Designing a minibinder for the C-terminal domain of SirG

A proline lies amid nonpolar side chains on the C-terminal domain of glutathione S-transferase SirG from Leptosphaeria maculans, with lysines and arginines around the edges of the site. A 64-residue minibinder meets this surface with two helices and the loop between them. All structures and binding effects described here are computed, and none has been measured.

Target sequence: DLWERTQVNNWLTLHTAALGATGKYWLYFSAIHPEKIPAVIEKLANNIKVQYDILERRLSEKGQKYIALPDRPTIADVANLPFVTEELALKAGLRLGDWPNLQAWSEKMLARPSVQKALSQKFRPS

Starting binder: MTRKEYAKLYFKNQFKEMVEFLGLDGVDDPEDYDEEDDDDEDNPKVIVVRIFRIQIREVEEIYD

The predicted pose of the binder on its target:
Amino acid sequence: DLWERTQVNNWLTLHTAALGATGKYWLYFSAIHPEKIPAVIEKLANNIKVQYDILERRLSEKGQKYIALPDRPTIADVANLPFVTEELALKAGLRLGDWPNLQAWSEKMLARPSVQKALSQKFRPS
Amino acid sequence: MTRKEYAKLYFKNQFKEMVEFLGLDGVDDPEDYDEEDDDDEDNPKVIVVRIFRIQIREVEEIYD
């Protein structure tokens, strides 16, 4: 379905350009850069808040159970999920409970067996 | 290429880009990361590996 493909591409593109990119720079300046620069880290955390606001608003729409499509997850959901966990949010000074529909979405996605298996997996399968 | 194969490639390329951007070494595949450092949740290698493990495993479920 062309409309569905367009929705998926639009939301995946937003992640890549916004939340994914911001999360990458936040991680660099928070955990890797040799100097802590509070103004930069705070700006990046505020940018994460803006992206959470956008996702919360999307998930607040009637019947919108997932990010790109209303009733099933897509690669747009997959891309966003690891940047929207309580663990990562807390590292940025944020609480997912401030975004209740996003929190519910994240908990629903994290409860999926594939995600639970990935979180508990040993690294060296060979 | 199937949609599943394309999605896995997309996320593995994103992983490679992030590893390169962050200057992390010894991390070639999120499925092959050495667990000896896993106890440090603040280790950027651990954080990045977990991000992409979640994504790759979810691709398996969405397209199955």
């Amino acid at each position: 379905d062309l409309w569905e493909r367009t929705q998926v591409n639009n939301w995946l593109t937003l992640h890549t350009a916004a939340l994914g990119a911001t999360g990458k720079y936040w991680l660099y300046f928070s955990a890797i850069h040799p100097e802590k620069i509070p103004a930069v880290i705070e700006k990046l955390a505020n940018n994460i808040k803006v992206q959470y606001d956008i996702l919360e608003r999307r998930l607040s729409e009637k019947g919108q159970k997932y990010i790109a499509l209303p009733d099933r997850p897509t690669i747009a959901d997959v891309a966003n999920l690891p940047f929207v966990t309580e663990e990562l949010a807390l590292k940025a000074g944020l609480r997912l409970g401030d975004w209740p529909n996003l929190q519910a979405w994240s908990e629903k996605m994290l409860a999926r067996p594939s995600v639970q298996k990935a979180l508990s997996q040993k690294f060296r399968p060979s | 290429m199937t949609r599943k194969e394309y999605a896995k490639l997309y996320f593995k390329n994103q992983f490679k880009e992030m590893v390169e951007f962050l200057g992390l070494d010894g991390v070639d595949d999120p499925e092959d990361y050495d667990e000896e450092d896993d106890d440090d949740e603040d280790n950027p290698k651990v954080i990045v590996v977990r991000i992409f493990r979640i994504q790759i495993r979810e691709v398996e479920e969405i397209y199955d």

Each variant makes its replacements in the binder, starting from the best design so far, and is compared with that design.

1. If we make F21A, do we lose predicted affinity? No, it is about the same. Phe21, in the binder's first helix, lies against the target's Lys24 and Tyr25, whereas alanine only grazes Lys24. The binder's Leu22 now reaches that lysine, which may compensate. The replacement is not kept.

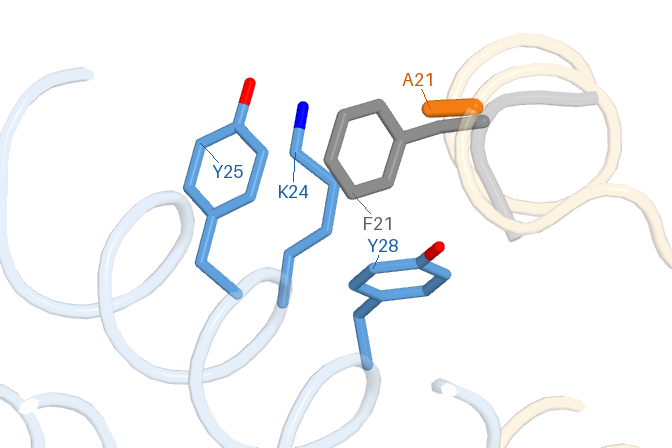
F21A beside the target's Lys24, Tyr25 and Tyr28, with the old side chain gray, the new one orange and target residues blue. Throughout, dashed lines are the polar contacts of just the one model drawn; the text follows the consensus of the predictions, so the two can differ.

2. Is E20K+L22F positive, negative or null for predicted affinity? Null, most likely. Neither side chain at binder position 20 makes lasting contact. Phenylalanine at 22 keeps leucine's contacts with the target's Tyr28 and Ile32 and trades Leu27 for Lys24. One nonpolar group seems to stand in for another, and neither replacement is kept.

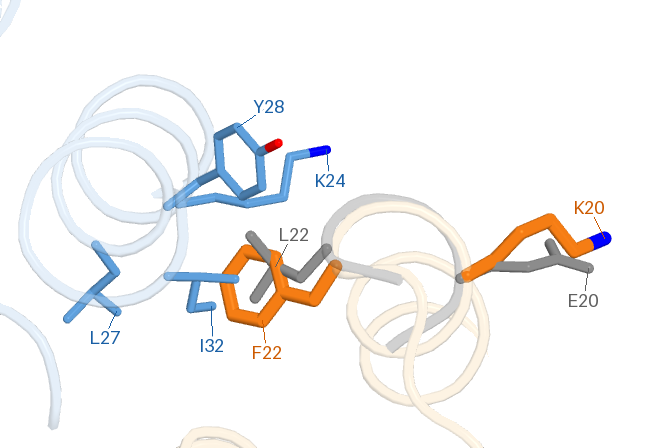
E20K+L22F with the target's Lys24, Leu27, Tyr28 and Ile32.

3. Does I54R+V59F make a stronger binder, a weaker one or no change in the model? A much weaker one, with no reliable bound arrangement to inspect. Ile54, in the binder's second helix, sits among the target's Leu81, Pro82, Val115 and Leu119, while Val59 only skims the target's Val78. Forcing a long, charged arginine into that nonpolar pocket is the likelier cause, though V59F may contribute.

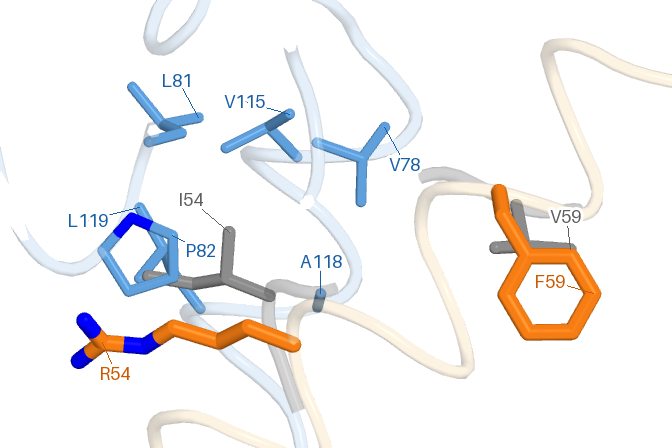
I54R+V59F with the target's Val78, Leu81, Pro82, Val115 and Leu119.

4. With Q14L+Q55N, would the binder be expected to hold on more firmly? No, about as firmly as before. Binder position 14 loses only a marginal contact with the target's Thr16. The binder's Gln55 rests on the target's Val78 and Pro82 and hydrogen-bonds to the Ala79 backbone. The shorter asparagine gives up Pro82 but stays against Val78 and bonds to its backbone instead, apparently a fair substitute. The pair is set aside.

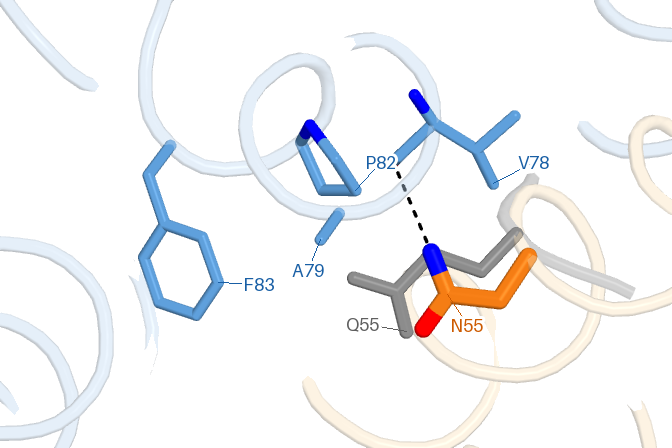
Q55N with the target's Val78, Ala79, Pro82 and Phe83.

5. Is Q55Y+E58W predicted to bind better or worse? Worse. Tyrosine at binder position 55 retains the bond to the target's Ala79 backbone. Tryptophan at 58 spreads over more of the target, including Pro73, Leu81 and Met109, but forfeits glutamate's salt bridge to Arg112 and hydrogen bond to Ser114. Added bulk may be poor payment for those polar links, although the two replacements cannot be separated.

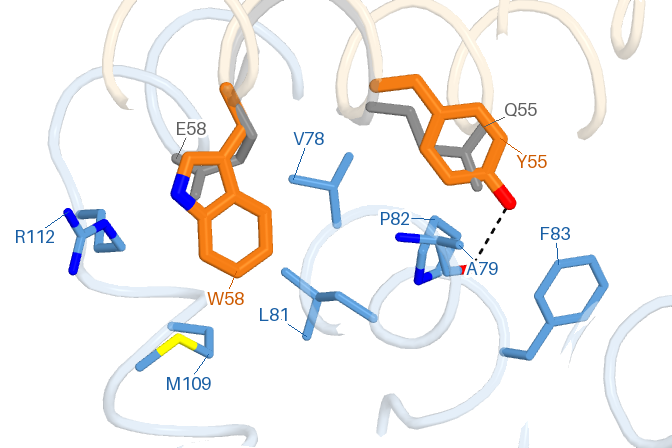
Q55Y+E58W with the target's Val78, Ala79, Pro82, Met109 and Arg112.

6. Where does D38V land relative to the best design so far? On par, by prediction. Position 38 lies in the binder's acidic loop, and neither aspartate nor valine engages the target consistently, so the charge there seems dispensable. The starting design remains the best so far.

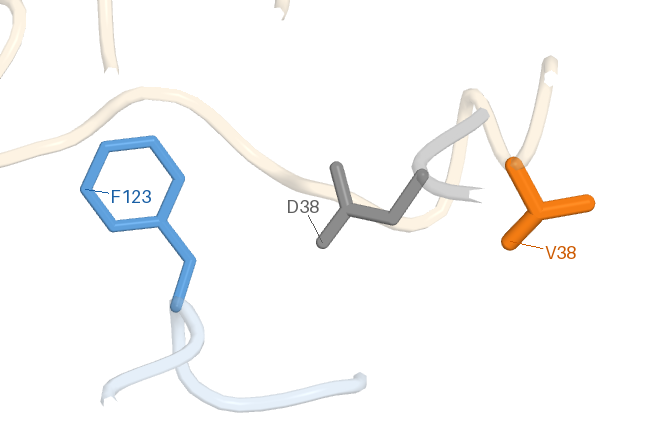
D38V with the target's Phe123.

7. If we make I47L+Q55I, does computed affinity fall? No, it holds about level. Leucine at binder position 47 has only slight contact with the target's Leu27, which isoleucine rests against. Isoleucine at 55 cannot make glutamine's hydrogen bond but covers the target's Val78, Ala79 and Pro82, so nonpolar contact may make up for it. Neither replacement is kept.

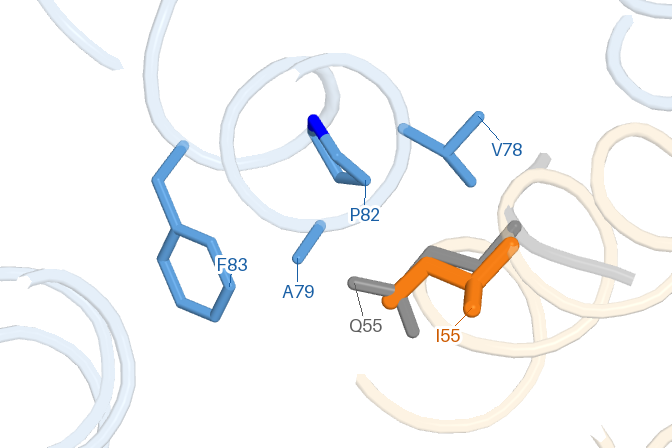
Q55I with the target's Val78, Ala79, Pro82 and Phe83.

8. How should I54A be rated for predicted affinity: positive, negative or null? Negative, most likely. Alanine withdraws from the target's Leu81, Pro82, Val115 and Leu119 and just brushes Ala118. The binder's Ile47 and Ile51 also lose their contacts with the target's Leu27 and Phe83, respectively. This single replacement suggests that the pocket needs more than a methyl group to fill it.

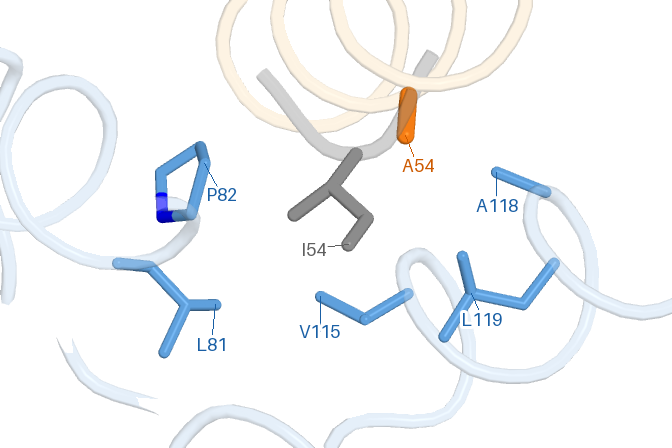
I54A with the target's Leu81, Pro82, Val115, Ala118 and Leu119.

9. Which bin does the model give R57E: stronger, weaker or unchanged? Stronger. Arg57, in the binder's second helix, hydrogen-bonds to the target's Gln121 but holds its positive charge near the target's Lys117. Glutamate gives up that hydrogen bond, stays against Ser114 and Ala118, and forms a salt bridge with Lys117. Turning repulsion into attraction probably explains the gain, and R57E is carried forward.

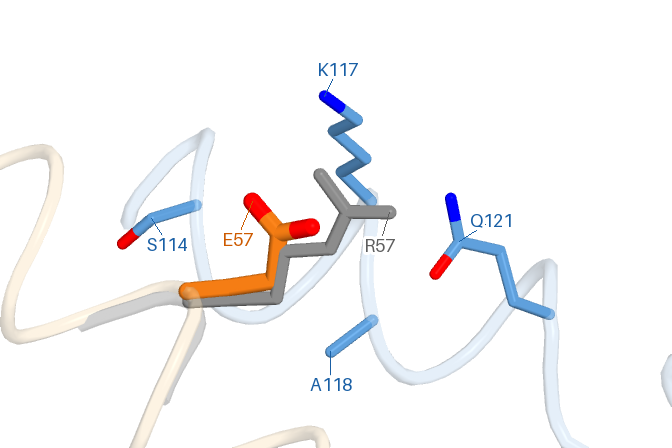
R57E with the target's Ser114, Lys117, Ala118 and Gln121.

10. Would I47M+E58R give a firmer modelled grip? No, a looser one. Methionine at binder position 47 still meets the target's Leu27. Arginine at 58 bonds to the target's Met109 backbone, but puts a positive charge beside Arg112 where there had been a salt bridge. The binder's Glu57 also loses its bridge to the target's Lys117. The charge reversal is the more plausible cause, though it is not tested alone.

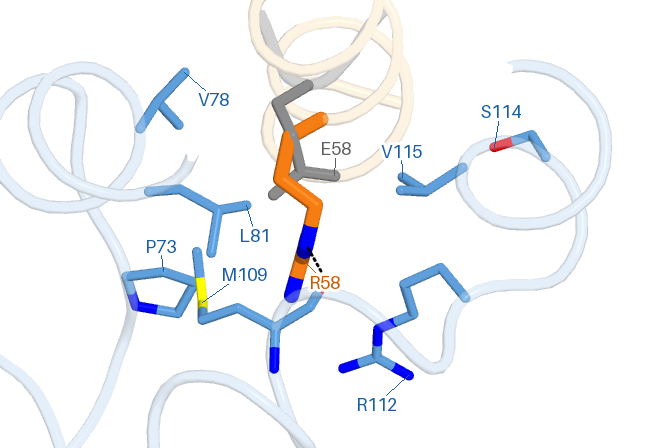
E58R with the target's Val78, Met109, Arg112, Ser114 and Val115.

11. Does E35I+R53H bind better or worse in the prediction? Better. In the binder's loop, Glu35 touches the target's Phe123, while isoleucine makes no lasting contact. In the second helix, Arg53 only skirts the target's Ala118, Gln121, Lys122 and Phe123, whereas histidine settles against Phe123. The binder's Glu36 gains a salt bridge to the target's Lys122, and its Arg50 and Glu57 reach the target's Leu119 and Phe123, respectively. Ring contact and less positive charge near a lysine could both help, but neither replacement can take sole credit. Both are carried forward.

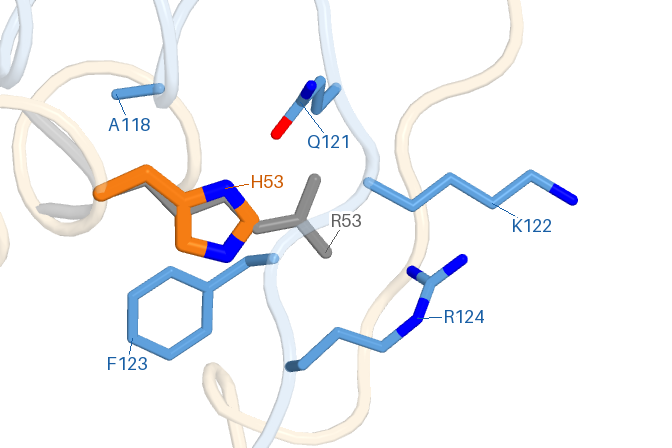
R53H with the target's Ala118, Gln121, Lys122, Phe123 and Arg124.

12. Where is L22I predicted to land against this updated design? Below it. Isoleucine touches the same target residues as leucine: Leu27, Tyr28 and Ile32. The local contacts therefore do not explain the drop. Branching next to the backbone may suit the binder's helix less well, and farther away the bridge from binder Glu36 to target Lys122 disappears.

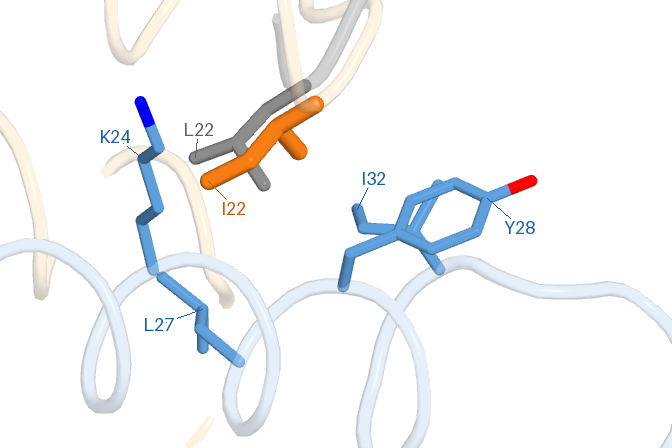
L22I with the target's Lys24, Leu27, Tyr28 and Ile32.

13. If we make F11L+Y63W, do we lose predicted affinity? Yes, it falls. Phe11, in the binder's first helix, spans the target's Ile75, Val78 and Ala79, while leucine reaches only Ile75. Tryptophan near the binder's end rests on the target's Thr74 and Ile75, where tyrosine made little contact. Coverage gained at the edge may not repay coverage lost nearer the center, though the effects are not separated.

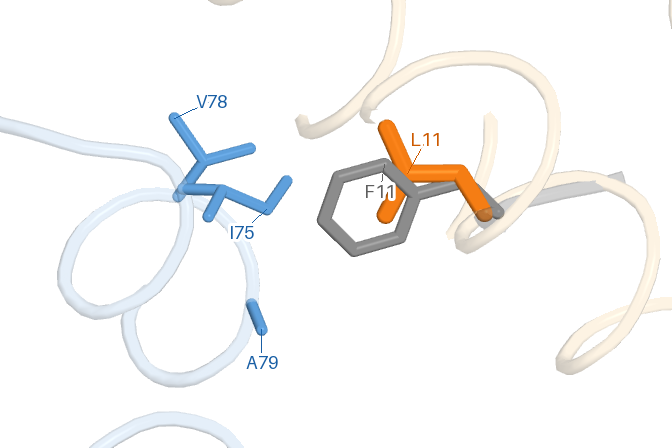
F11L with the target's Ile75, Val78 and Ala79.

14. Is the computed effect of I51L+I54F positive, negative or null? Strongly negative. Leucine at binder position 51 keeps the target's Pro82 but loses Phe83. At 54, where isoleucine now touches the target's Pro82 and Leu119, phenylalanine adds Leu81, Val115 and Ala118. Yet the binder's Leu22 and Pro44 lose the target's Leu27 and Ala31, respectively. An oversized ring may be shifting the binder, although I51L could share the blame.

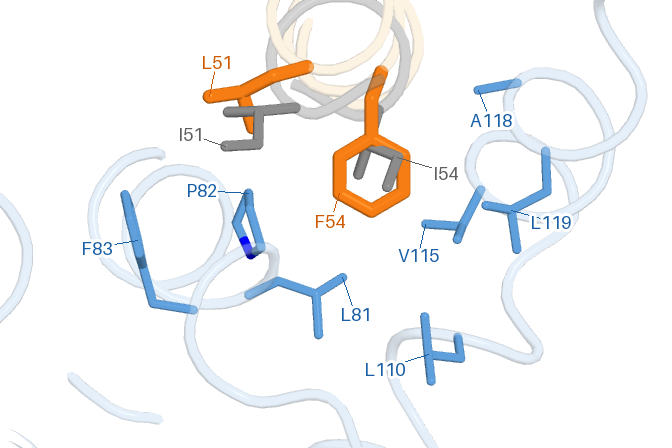
I51L+I54F with the target's Leu81, Pro82, Phe83, Val115 and Leu119.

15. Does F21A+E31R sort as a stronger, weaker or unchanged binder in the model? Weaker. Alanine keeps the target's Lys24 but loses Tyr25 and Tyr28. Arginine in the binder's loop largely gives up glutamate's contact with the target's Phe123 and adds positive charge toward a lysine- and arginine-rich tail. F21A alone was neutral earlier, which points toward E31R, but Phe21 now also reaches the target's Tyr28 and may matter more.

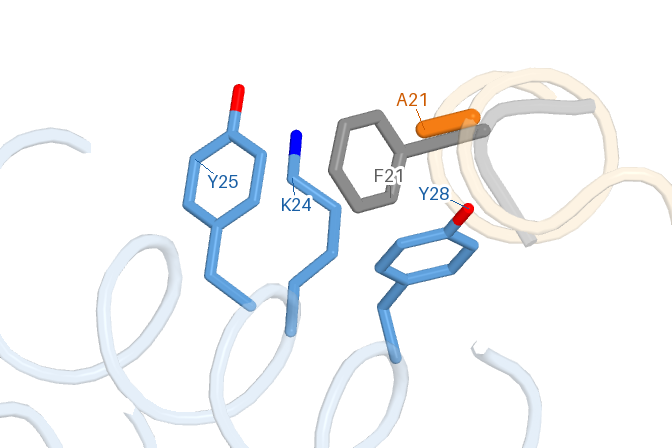
F21A with the target's Lys24, Tyr25 and Tyr28.

16. With E58D, is the binder expected to hold the target more firmly? No, less firmly. Aspartate preserves the salt bridge to the target's Arg112, the hydrogen bond to Ser114 and the contacts with Val78 and Val115. Being one carbon shorter, however, it no longer lies along Arg112. The position appears to need glutamate's reach as well as its charge.

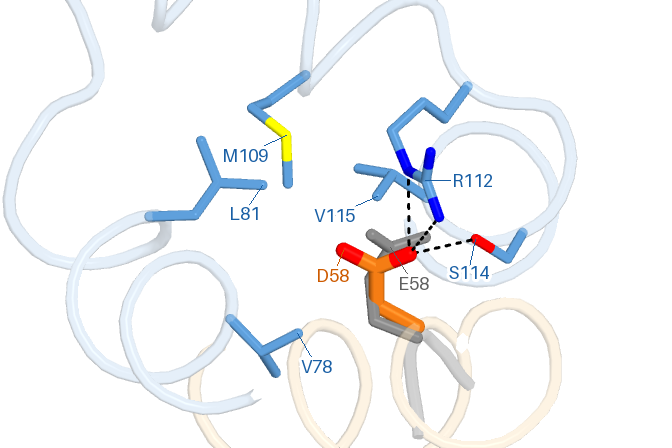
E58D with the target's Val78, Arg112, Ser114 and Val115.

17. Is predicted binding better or worse with Q55S? Worse. Serine still finds a backbone hydrogen bond, to the target's Val78 instead of Ala79, but no longer covers Val78 or Pro82. Asparagine and isoleucine, each tolerated in an earlier pair, both kept side-chain contact with Val78. A hydrogen bond alone seems insufficient here.

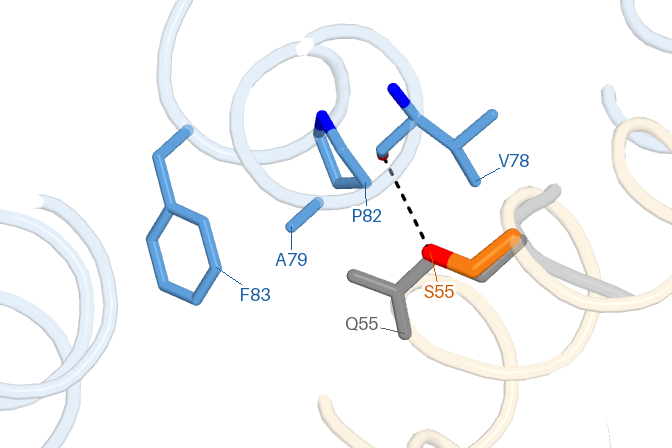
Q55S with the target's Val78, Ala79, Pro82 and Phe83.

18. Where does the model place L22N+E36Q relative to the best design so far? Below it. Asparagine at binder position 22 loses the target's Leu27 and sets a polar amide against Tyr28 and Ile32. Glutamine at 36 lacks the charge for a salt bridge with the target's Lys122 and only grazes Arg124. Either loss could account for the result.

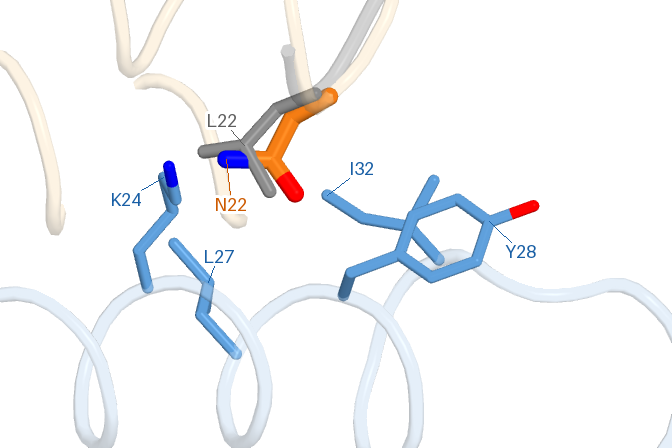
L22N with the target's Lys24, Leu27, Tyr28 and Ile32.

19. If we make E41D+I54D, does expected affinity suffer? Yes, severely. Shortening the binder's Glu41 takes its charge away from the target's Glu87, which should be harmless or helpful. Aspartate at 54 abandons the target's Pro82 and Leu119 and touches only Ala118. A charge that is costly to strip of water, placed at a nonpolar pocket, is the probable cause.

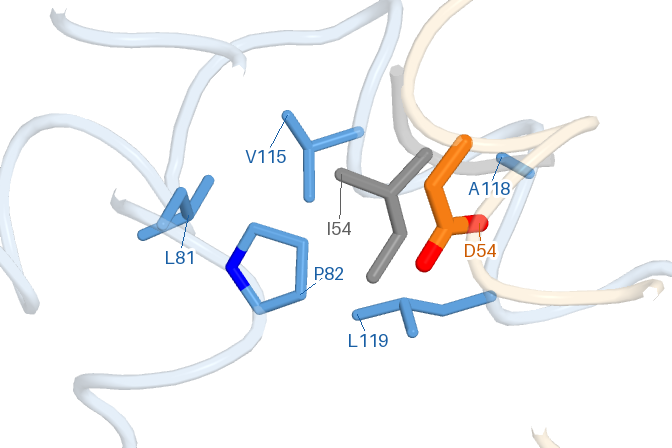
I54D with the target's Leu81, Pro82, Val115, Ala118 and Leu119.

The best design overall carries E35I+R53H+R57E. It is predicted to bind far better than the starting design, with a confidently modelled interface.

Final binder: MTRKEYAKLYFKNQFKEMVEFLGLDGVDDPEDYDIEDDDDEDNPKVIVVRIFHIQIEEVEEIYD

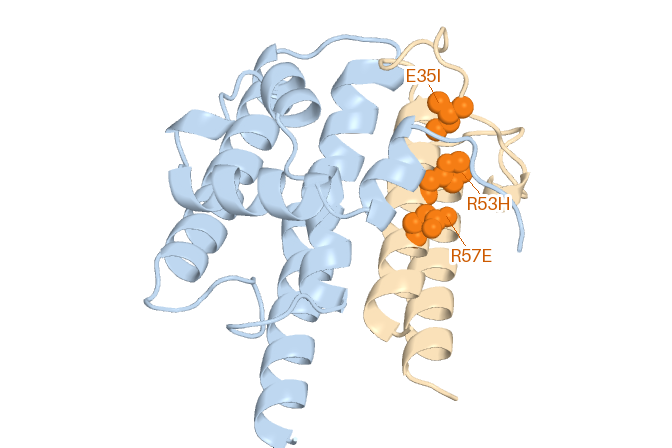
The final complex, with the target pale blue, the binder pale orange and side chains that differ from the start as orange spheres.

On this target, the predictions favor a closely fitted nonpolar center. Isoleucine at binder position 54 suits the pocket by the target's Pro82 and Leu119, and every variant making it smaller, larger or charged fares worse. The binder's Ile51 and Phe11 cover the neighboring surface, though neither is tested alone. Position 55 needs enough side chain to rest against the target's Val78, with glutamine serving well and serine falling short. At 22, leucine is preferred to isoleucine against the target's Leu27, Tyr28 and Ile32, and phenylalanine appears tolerable.

Around that center, the predictions favor acids facing the target's basic residues: glutamate at 57 for Lys117, and glutamate rather than aspartate at 58 for Arg112. With less certainty, they support Glu36 opposite the target's Lys122 and His53, introduced together with Ile35, against the target's Phe123. They discourage positive charge at binder positions 57 and 58, charge of either sign at 54, and large rings at 54 or 58, where touching more of the target does not bring better predicted binding.